Q: The target is a cysteine methyltransferase from the Microgenomates group, and the binder is a 94-residue minibinder.

Target: MDKSGCPRYHSKRNEFFRQVYRVVTQIPRGKVITYGAVAKALGTRNSRLVGWALHGNKNLKVPCHRVVFKDGGLAPHYVFGGEKEQRKRLEKEGIKFIDGKVDLKKYSWQPDQSRS

Starting binder: NHHEKVPRSPEEQRLGRELLRLARDGRATKEEVQRAVLDYYWAVRESDQPYPPEDLAAVTAAISRLSAAVDAGEDPTAAADALLATLRAVSDFQ

Predicted starting complex, target first:
């Protein structure tokens, strides 16, 4: 513990969540990324923690509807209205669905990790 | 004719057991159970060894029925039992 008594664990989790929101905010309209790809961009395999960061998000300016599962499936627990609302928002951005899933070959987006 | 059960990681199994424990605990809050639902659902959907499509559909439907019972304030025991039975049918879940 430093002399000020600052709790170390809270700082690390808060920073990770901020980094998740920073990556997700970069996703262009009409594109998607997977939970696993967000985690990879942040140097972790912990896609569940990415899920928790987005589930806790209350800022509508963070486009968490653009984050999907690795098979292109949507989140029934999408925080702003479940799978139905997530689909509605993606369709308004021009995304087409095949059997209820986003075609990741056509619509996936990567942050600048292609240089790493 | 053969239906091989998909092995699940120790952490995925732990999350599933925690969900089932909380769902059967009459003192767990709706919020606590729903957090366990989400944690387990993400583990299943993002697994490095995904279920085959038919098994994934059965597992996610069972999780969704449990989640719906909790949201409605209904006794989740039957849905929790159905989830356990599904997991044992399609995987090495203990």
């Amino acid at each position: 513990m430093d002399k000020s008594g600052c709790p170390r664990y809270h700082s690390k989790r808060n920073e990770f969540f901020r980094q998740v929101y920073r990556v997700v905010t970069q996703i262009p309209r009409g594109k998607v990324i997977t939970y696993g790809a967000v985690a990879k961009a942040l140097g972790t395999r912990n896609s569940r923690l990415v899920g928790w960061a987005l589930h806790g998000n209350k800022n509508l300016k963070v486009p968490c509807h653009r984050v999907v599962f690795k098979d292109g499936g949507l989140a029934p627990h999408y925080v702003f209205g479940g799978e139905k609302e997530q689909r509605k928002r993606l369709e308004k951005e021009g995304i087409k669905f095949i059997d209820g899933k986003v075609d990741l070959k056509k619509y996936s987006w990567q942050p600048d990790q292609s240089r790493s | 004719n053969h239906h091989e059960k998909v092995p699940r990681s120790p952490e995925e199994q732990r999350l599933g057991r925690e969900l089932l424990r909380l769902a059967r605990d009459g003192r767990a809050t709706k919020e606590e159970v729903q957090r366990a639902v989400l944690d387990y659902y993400w583990a299943v959907r993002e697994s490095d060894q995904p279920y085959p499509p038919e098994d994934l559909a059965a597992v996610t439907a069972a999780i969704s029925r449990l989640s719906a019972a909790v949201d409605a304030g209904e006794d989740p025991t039957a849905a929790a039992d159905a989830l356990l039975a599904t997991l044992r049918a399609v995987s090495d879940f203990q």

What is the site like?

A: It combines aromatic and charged residues. Target helices supply Tyr35, Arg48, Gly51, Trp52 and His55, and target loops add Phe69, Lys70, Asp71, Pro76 and His77. The binder's second helix lies across them, while its first reaches target Arg48. All structures and effects on binding here come from a computer model, not from measurement.

Q: Each design is compared with the baseline, the best so far, initially the starting binder. What does D48L+L56Y do?

A: It is predicted to be strongly deleterious. Binder Asp48, in a loop, and Leu56, in the third helix, only graze target Lys70 and Asp71, respectively. After the edits the binder cannot be placed reliably, which such light contacts do not explain.

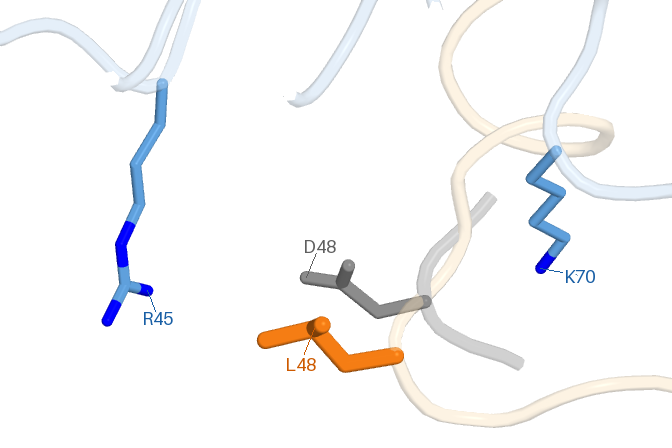
D48L is shown with target Arg45 and Lys70, with the old side chain gray, the new one orange and target residues blue. Dashes in these pictures mark polar contacts in a single prediction; only those that persist from model to model count as bonds in the text.

Q: What about L15Y+D48W?

A: It ranks lower. In the binder's first helix, Tyr15 keeps leucine's packing against target Arg48 and adds a hydrogen bond. Binder Trp48, like the aspartate, merely brushes target Lys70. These contacts offer no clear cause.

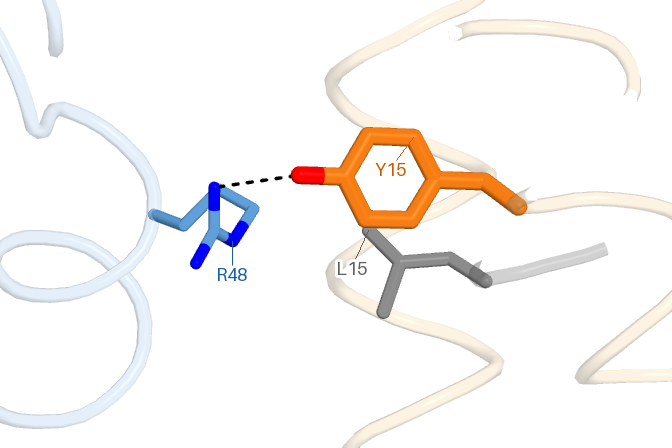
L15Y is shown with target Arg48.

Q: And W42V+S47W?

A: That is a large predicted loss. Binder Trp42, in the second helix, rests against target Tyr35, Arg48, Gly51, Phe69 and His77, whereas valine reaches only target Ser47. Binder loop position 47 trades its backbone hydrogen bond with target Lys70 for a hydrogen bond to target Ser47. Binder Glu11 also loses its salt bridge to target Arg48. Valine may be too small, but either edit could be responsible.

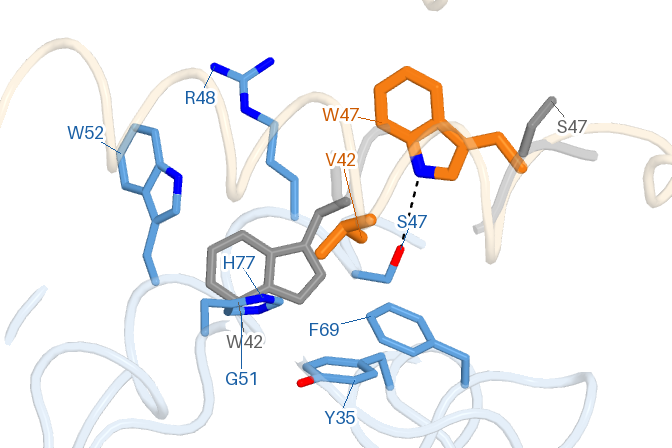
W42V+S47W is shown with target residues including Tyr35, Ser47, Arg48 and Phe69.

Q: How does L38F fare?

A: It is predicted to be neutral, so the baseline stays. Binder Leu38, in the second helix, lies against target Trp52, His55 and His77; phenylalanine keeps the first two and exchanges His77 for Gly51. Target Arg48 gains packing from binder Asp39 and loses it from binder Leu15.

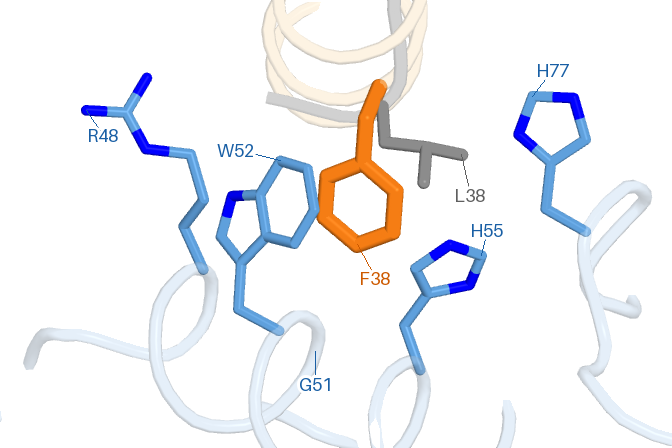
L38F is shown with target Arg48, Gly51, Trp52, His55 and His77.

Q: What happens with R35W+E46Q+S47Q?

A: The design is predicted to be damaging. Binder position 35, in the second helix, extends its packing from target Trp52 to His55 and Gly56, but the pose shifts. Binder Glu46 normally sits against target Tyr35, Phe69 and Lys70 and hydrogen-bonds to the backbones of target Gly36 and Lys70; glutamine holds no lasting contact. Binder position 47 also loses its backbone bond to Lys70. These losses plausibly outweigh the added packing.

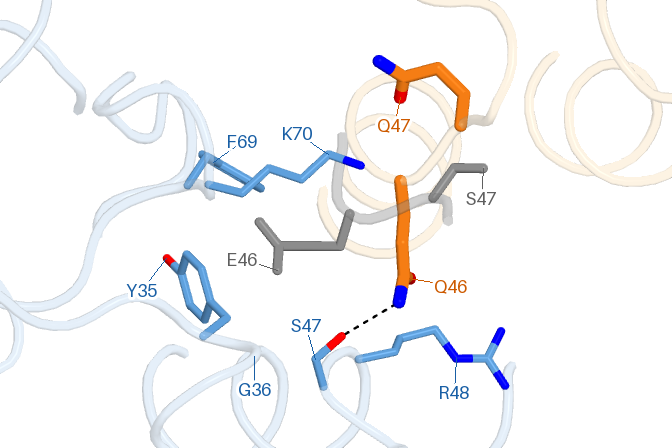
E46Q+S47Q is shown with target residues including Tyr35, Gly36, Phe69 and Lys70.

Q: And R35Y+E46Q?

A: It ranks far lower. Binder Tyr35 leans on target Trp52 as arginine does, but binder Gln46 only skims target Phe69 and Lys70, and binder Ser47 loses its bond to Lys70. Both designs with E46Q lose the same backbone bonds, suggesting that this spot prefers a carboxylate, which can accept hydrogen bonds on both oxygens. Neither design isolates that edit, however.

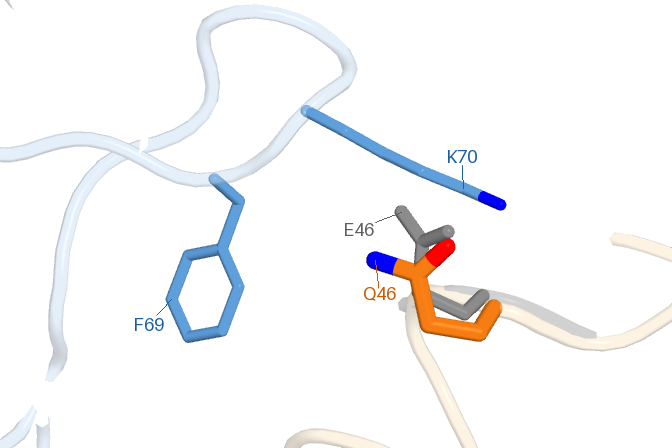
E46Q is shown with target Phe69 and Lys70, with the old binder overlaid on the new pose.

Q: What does W42I do?

A: It is predicted to be beneficial and becomes the baseline. Binder Ile42 retains tryptophan's contacts with target Tyr35, Arg48, Gly51 and Phe69, swapping His77 for target Ser47. Binder Asp39 also gains packing against target Arg48. A compact, branched side chain apparently fills this space well without a large ring.

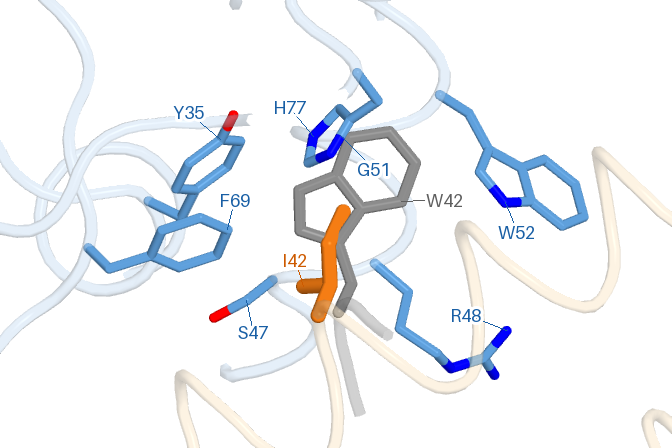
W42I is shown with target residues including Tyr35, Ser47, Arg48, Gly51 and Phe69.

Q: How about R14A+D48W?

A: The pair gives a predicted loss. Alanine removes the positive charge of binder Arg14, in the first helix, from beside target Arg48, which might be expected to help. But in this baseline binder Asp48 forms a salt bridge with target Arg45, and tryptophan offers only packing there. Binder Leu38 also loses target His77. The missing bridge may cost more than the relieved repulsion returns.

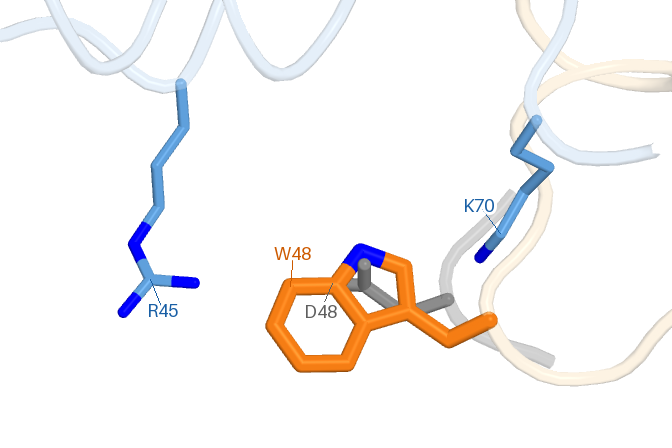
D48W is shown with target Arg45 and Lys70.

Q: What comes of L38W+Y51H?

A: It is predicted to be deleterious. Binder Trp38 keeps target His55 and His77, adds Tyr35, Gly51, Phe69 and Ala75, and hydrogen-bonds to the Gly51 backbone. However, it leaves target Trp52, and binder Asp39 no longer rests against target Arg48. Binder loop position 51 has no stable target contact either way. The cause is uncertain, but broader contact does not ensure a better design.

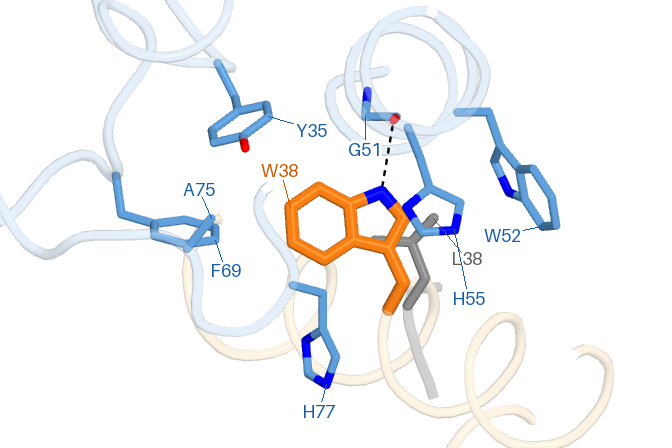
L38W is shown with target residues including Gly51, Trp52, His55 and His77.

Q: And I42M+S64T?

A: This is predicted to be tolerated, ranking about level, and is not carried forward. Binder Met42 meets the same target residues as isoleucine, consistent with a site that accepts medium-sized hydrophobic side chains. Binder position 64, in the third helix, hardly reaches target Pro76 before or after. Binder Glu46 loses packing with target Tyr35 and Ser47.

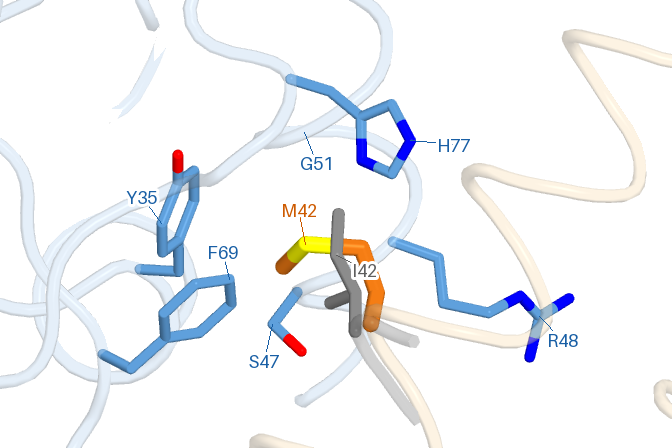
I42M is shown with target residues including Tyr35, Ser47, Arg48, Gly51 and Phe69.

Q: What about L38F+Y41R+Y51P?

A: It ranks higher, and all three edits enter the baseline. Binder Phe38 adds target Gly51 while keeping Trp52, His55 and His77. In the second helix, binder Arg41 preserves tyrosine's packing with target Phe69 and Pro76 and replaces packing against His77 with a hydrogen bond. Binder Pro51 makes no persistent target contact, while binder Leu56 settles against target Asp71. L38F alone is neutral on the starting binder, and no single edit can take the credit here.

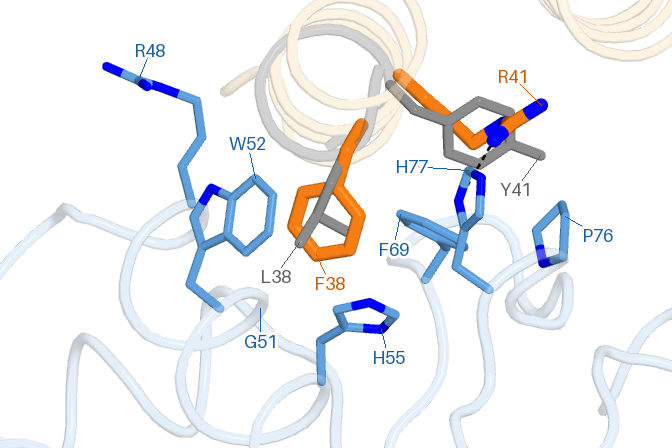
L38F+Y41R is shown with target residues including Trp52, His55, Phe69, Pro76 and His77.

Q: How does R35A+F38V+S47A compare?

A: It is predicted to be severely damaging. Binder Val38 still meets target His55 and His77 but loses Gly51 and Trp52, and binder Leu56 loses its packing with target Asp71. Binder Ala35 retains contact with Trp52, and binder Ala47 retains the backbone bond to target Lys70. The smaller side chain at position 38 is therefore the likeliest cause, though unproven.

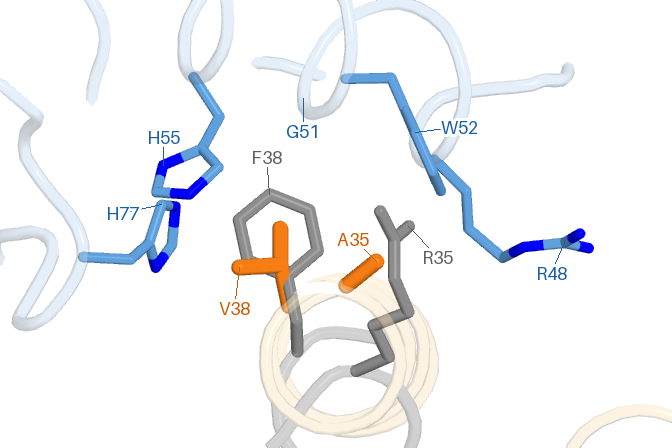
R35A+F38V is shown with target Arg48, Gly51, Trp52, His55 and His77.

Q: What does A43E do?

A: It brings a large predicted loss. Binder Ala43, in the second helix, lightly touches target Arg48. With glutamate there is no dependable model of the complex, so no new contacts can explain the result.

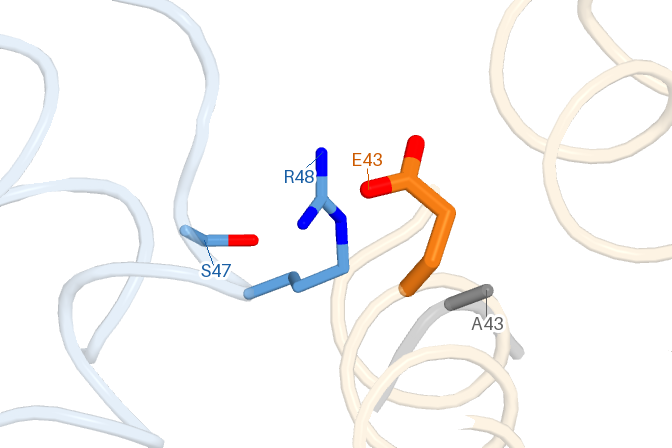
A43E is shown with target Ser47 and Arg48.

Q: And A57Q?

A: It is predicted to be neutral and is not kept. Neither side chain at this position in the binder's third helix steadily touches the target, although binder Ile42 picks up target His77.

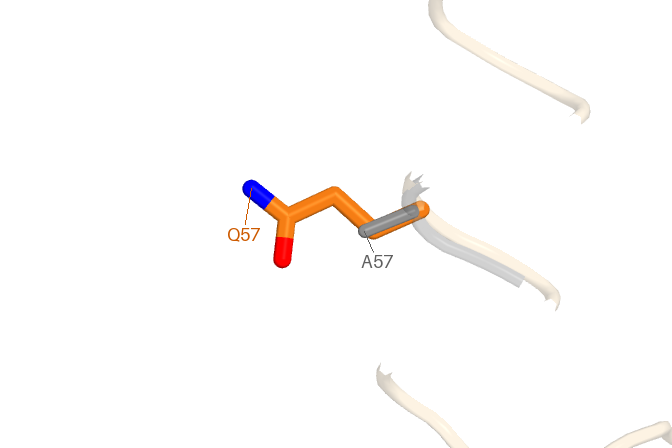
A57Q is shown, with no target residue near enough to draw.

Q: What happens with E11H+R41K?

A: The design ranks far lower. It replaces binder Glu11, which forms a salt bridge with target Arg48, and binder Arg41, which contacts target Phe69, Pro76 and His77. Histidine lacks the negative charge and lysine lacks arginine's broad, flat end, so either could matter, but no trustworthy pose emerges to distinguish them.

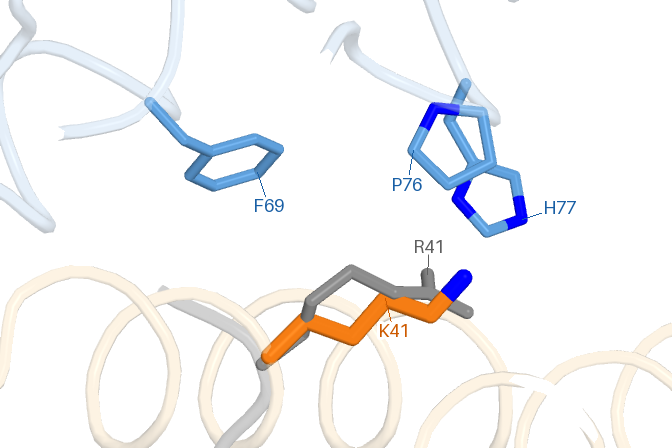
R41K is shown with target Phe69, Pro76 and His77.

Q: How about G26P+A43E?

A: It is predicted to be advantageous and becomes the baseline. Binder Glu43 forms a salt bridge with target Arg48, which alanine only grazes. Binder loop position 26 has no regular target contact as glycine or proline. Since A43E alone ranks far lower on the same baseline, G26P changes the outcome. Proline might stiffen the loop, but the contacts do not show how it acts, and its effect alone is unknown.

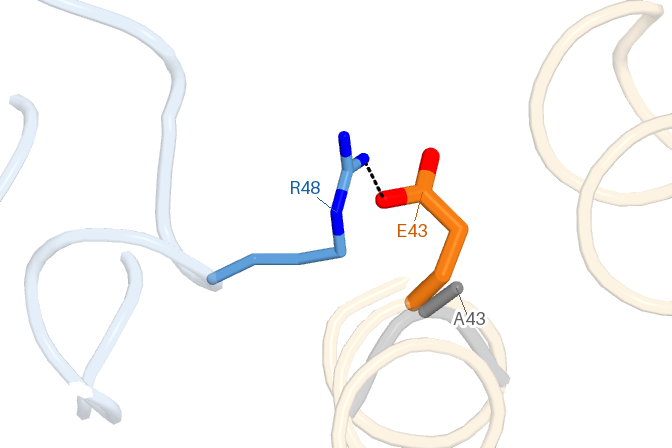
A43E is shown with target Arg48.

Q: Which design is best overall?

A: The one carrying G26P+L38F+Y41R+W42I+A43E+Y51P. It ranks far higher than the start and has a confidently predicted interface.

Final binder: NHHEKVPRSPEEQRLGRELLRLARDPRATKEEVQRAVFDYRIEVRESDQPPPPEDLAAVTAAISRLSAAVDAGEDPTAAADALLATLRAVSDFQ

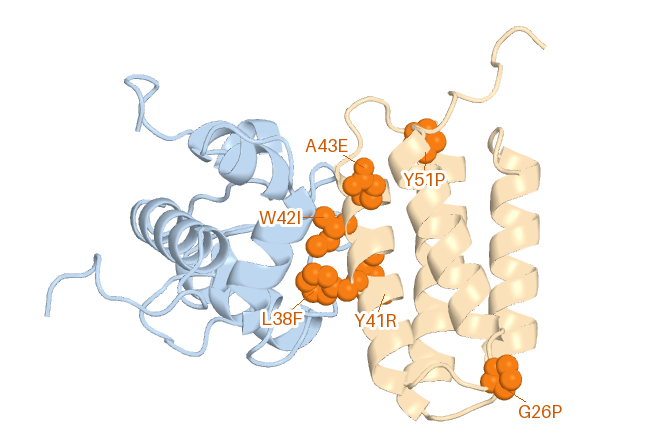
The final complex is shown with the target pale blue, the binder pale orange and side chains that differ from the start as orange spheres.

Q: What does this target want from a binder?

A: The predictions favor a second helix with well-fitted hydrophobic side chains. At binder position 38, that means leucine or phenylalanine against target Trp52 and His55; at 42, isoleucine or methionine between target Arg48 and Phe69. Binder Arg35 adds packing with Trp52, and binder Arg41 covers target Phe69 and Pro76, though its hydrogen bond to His77 is absent from the final model.

Around this core, they favor complementary charges. Binder Glu11, Asp39 and Glu43 pair with target Arg48, with Glu43 favored only alongside binder Pro26. Binder Arg45 pairs with target Asp71, and binder Asp48 with target Arg45 and Lys70. Binder Glu46 hydrogen-bonds to the target backbone at Gly36 and Lys70, and the backbone of binder Ser47 also holds Lys70.

The predictions disfavor designs that put valine at binder position 38 or 42, put tryptophan at 38, or replace the acids at 11, 46 or 48. Each of those warnings comes from combined edits, so the individual costs remain inferences.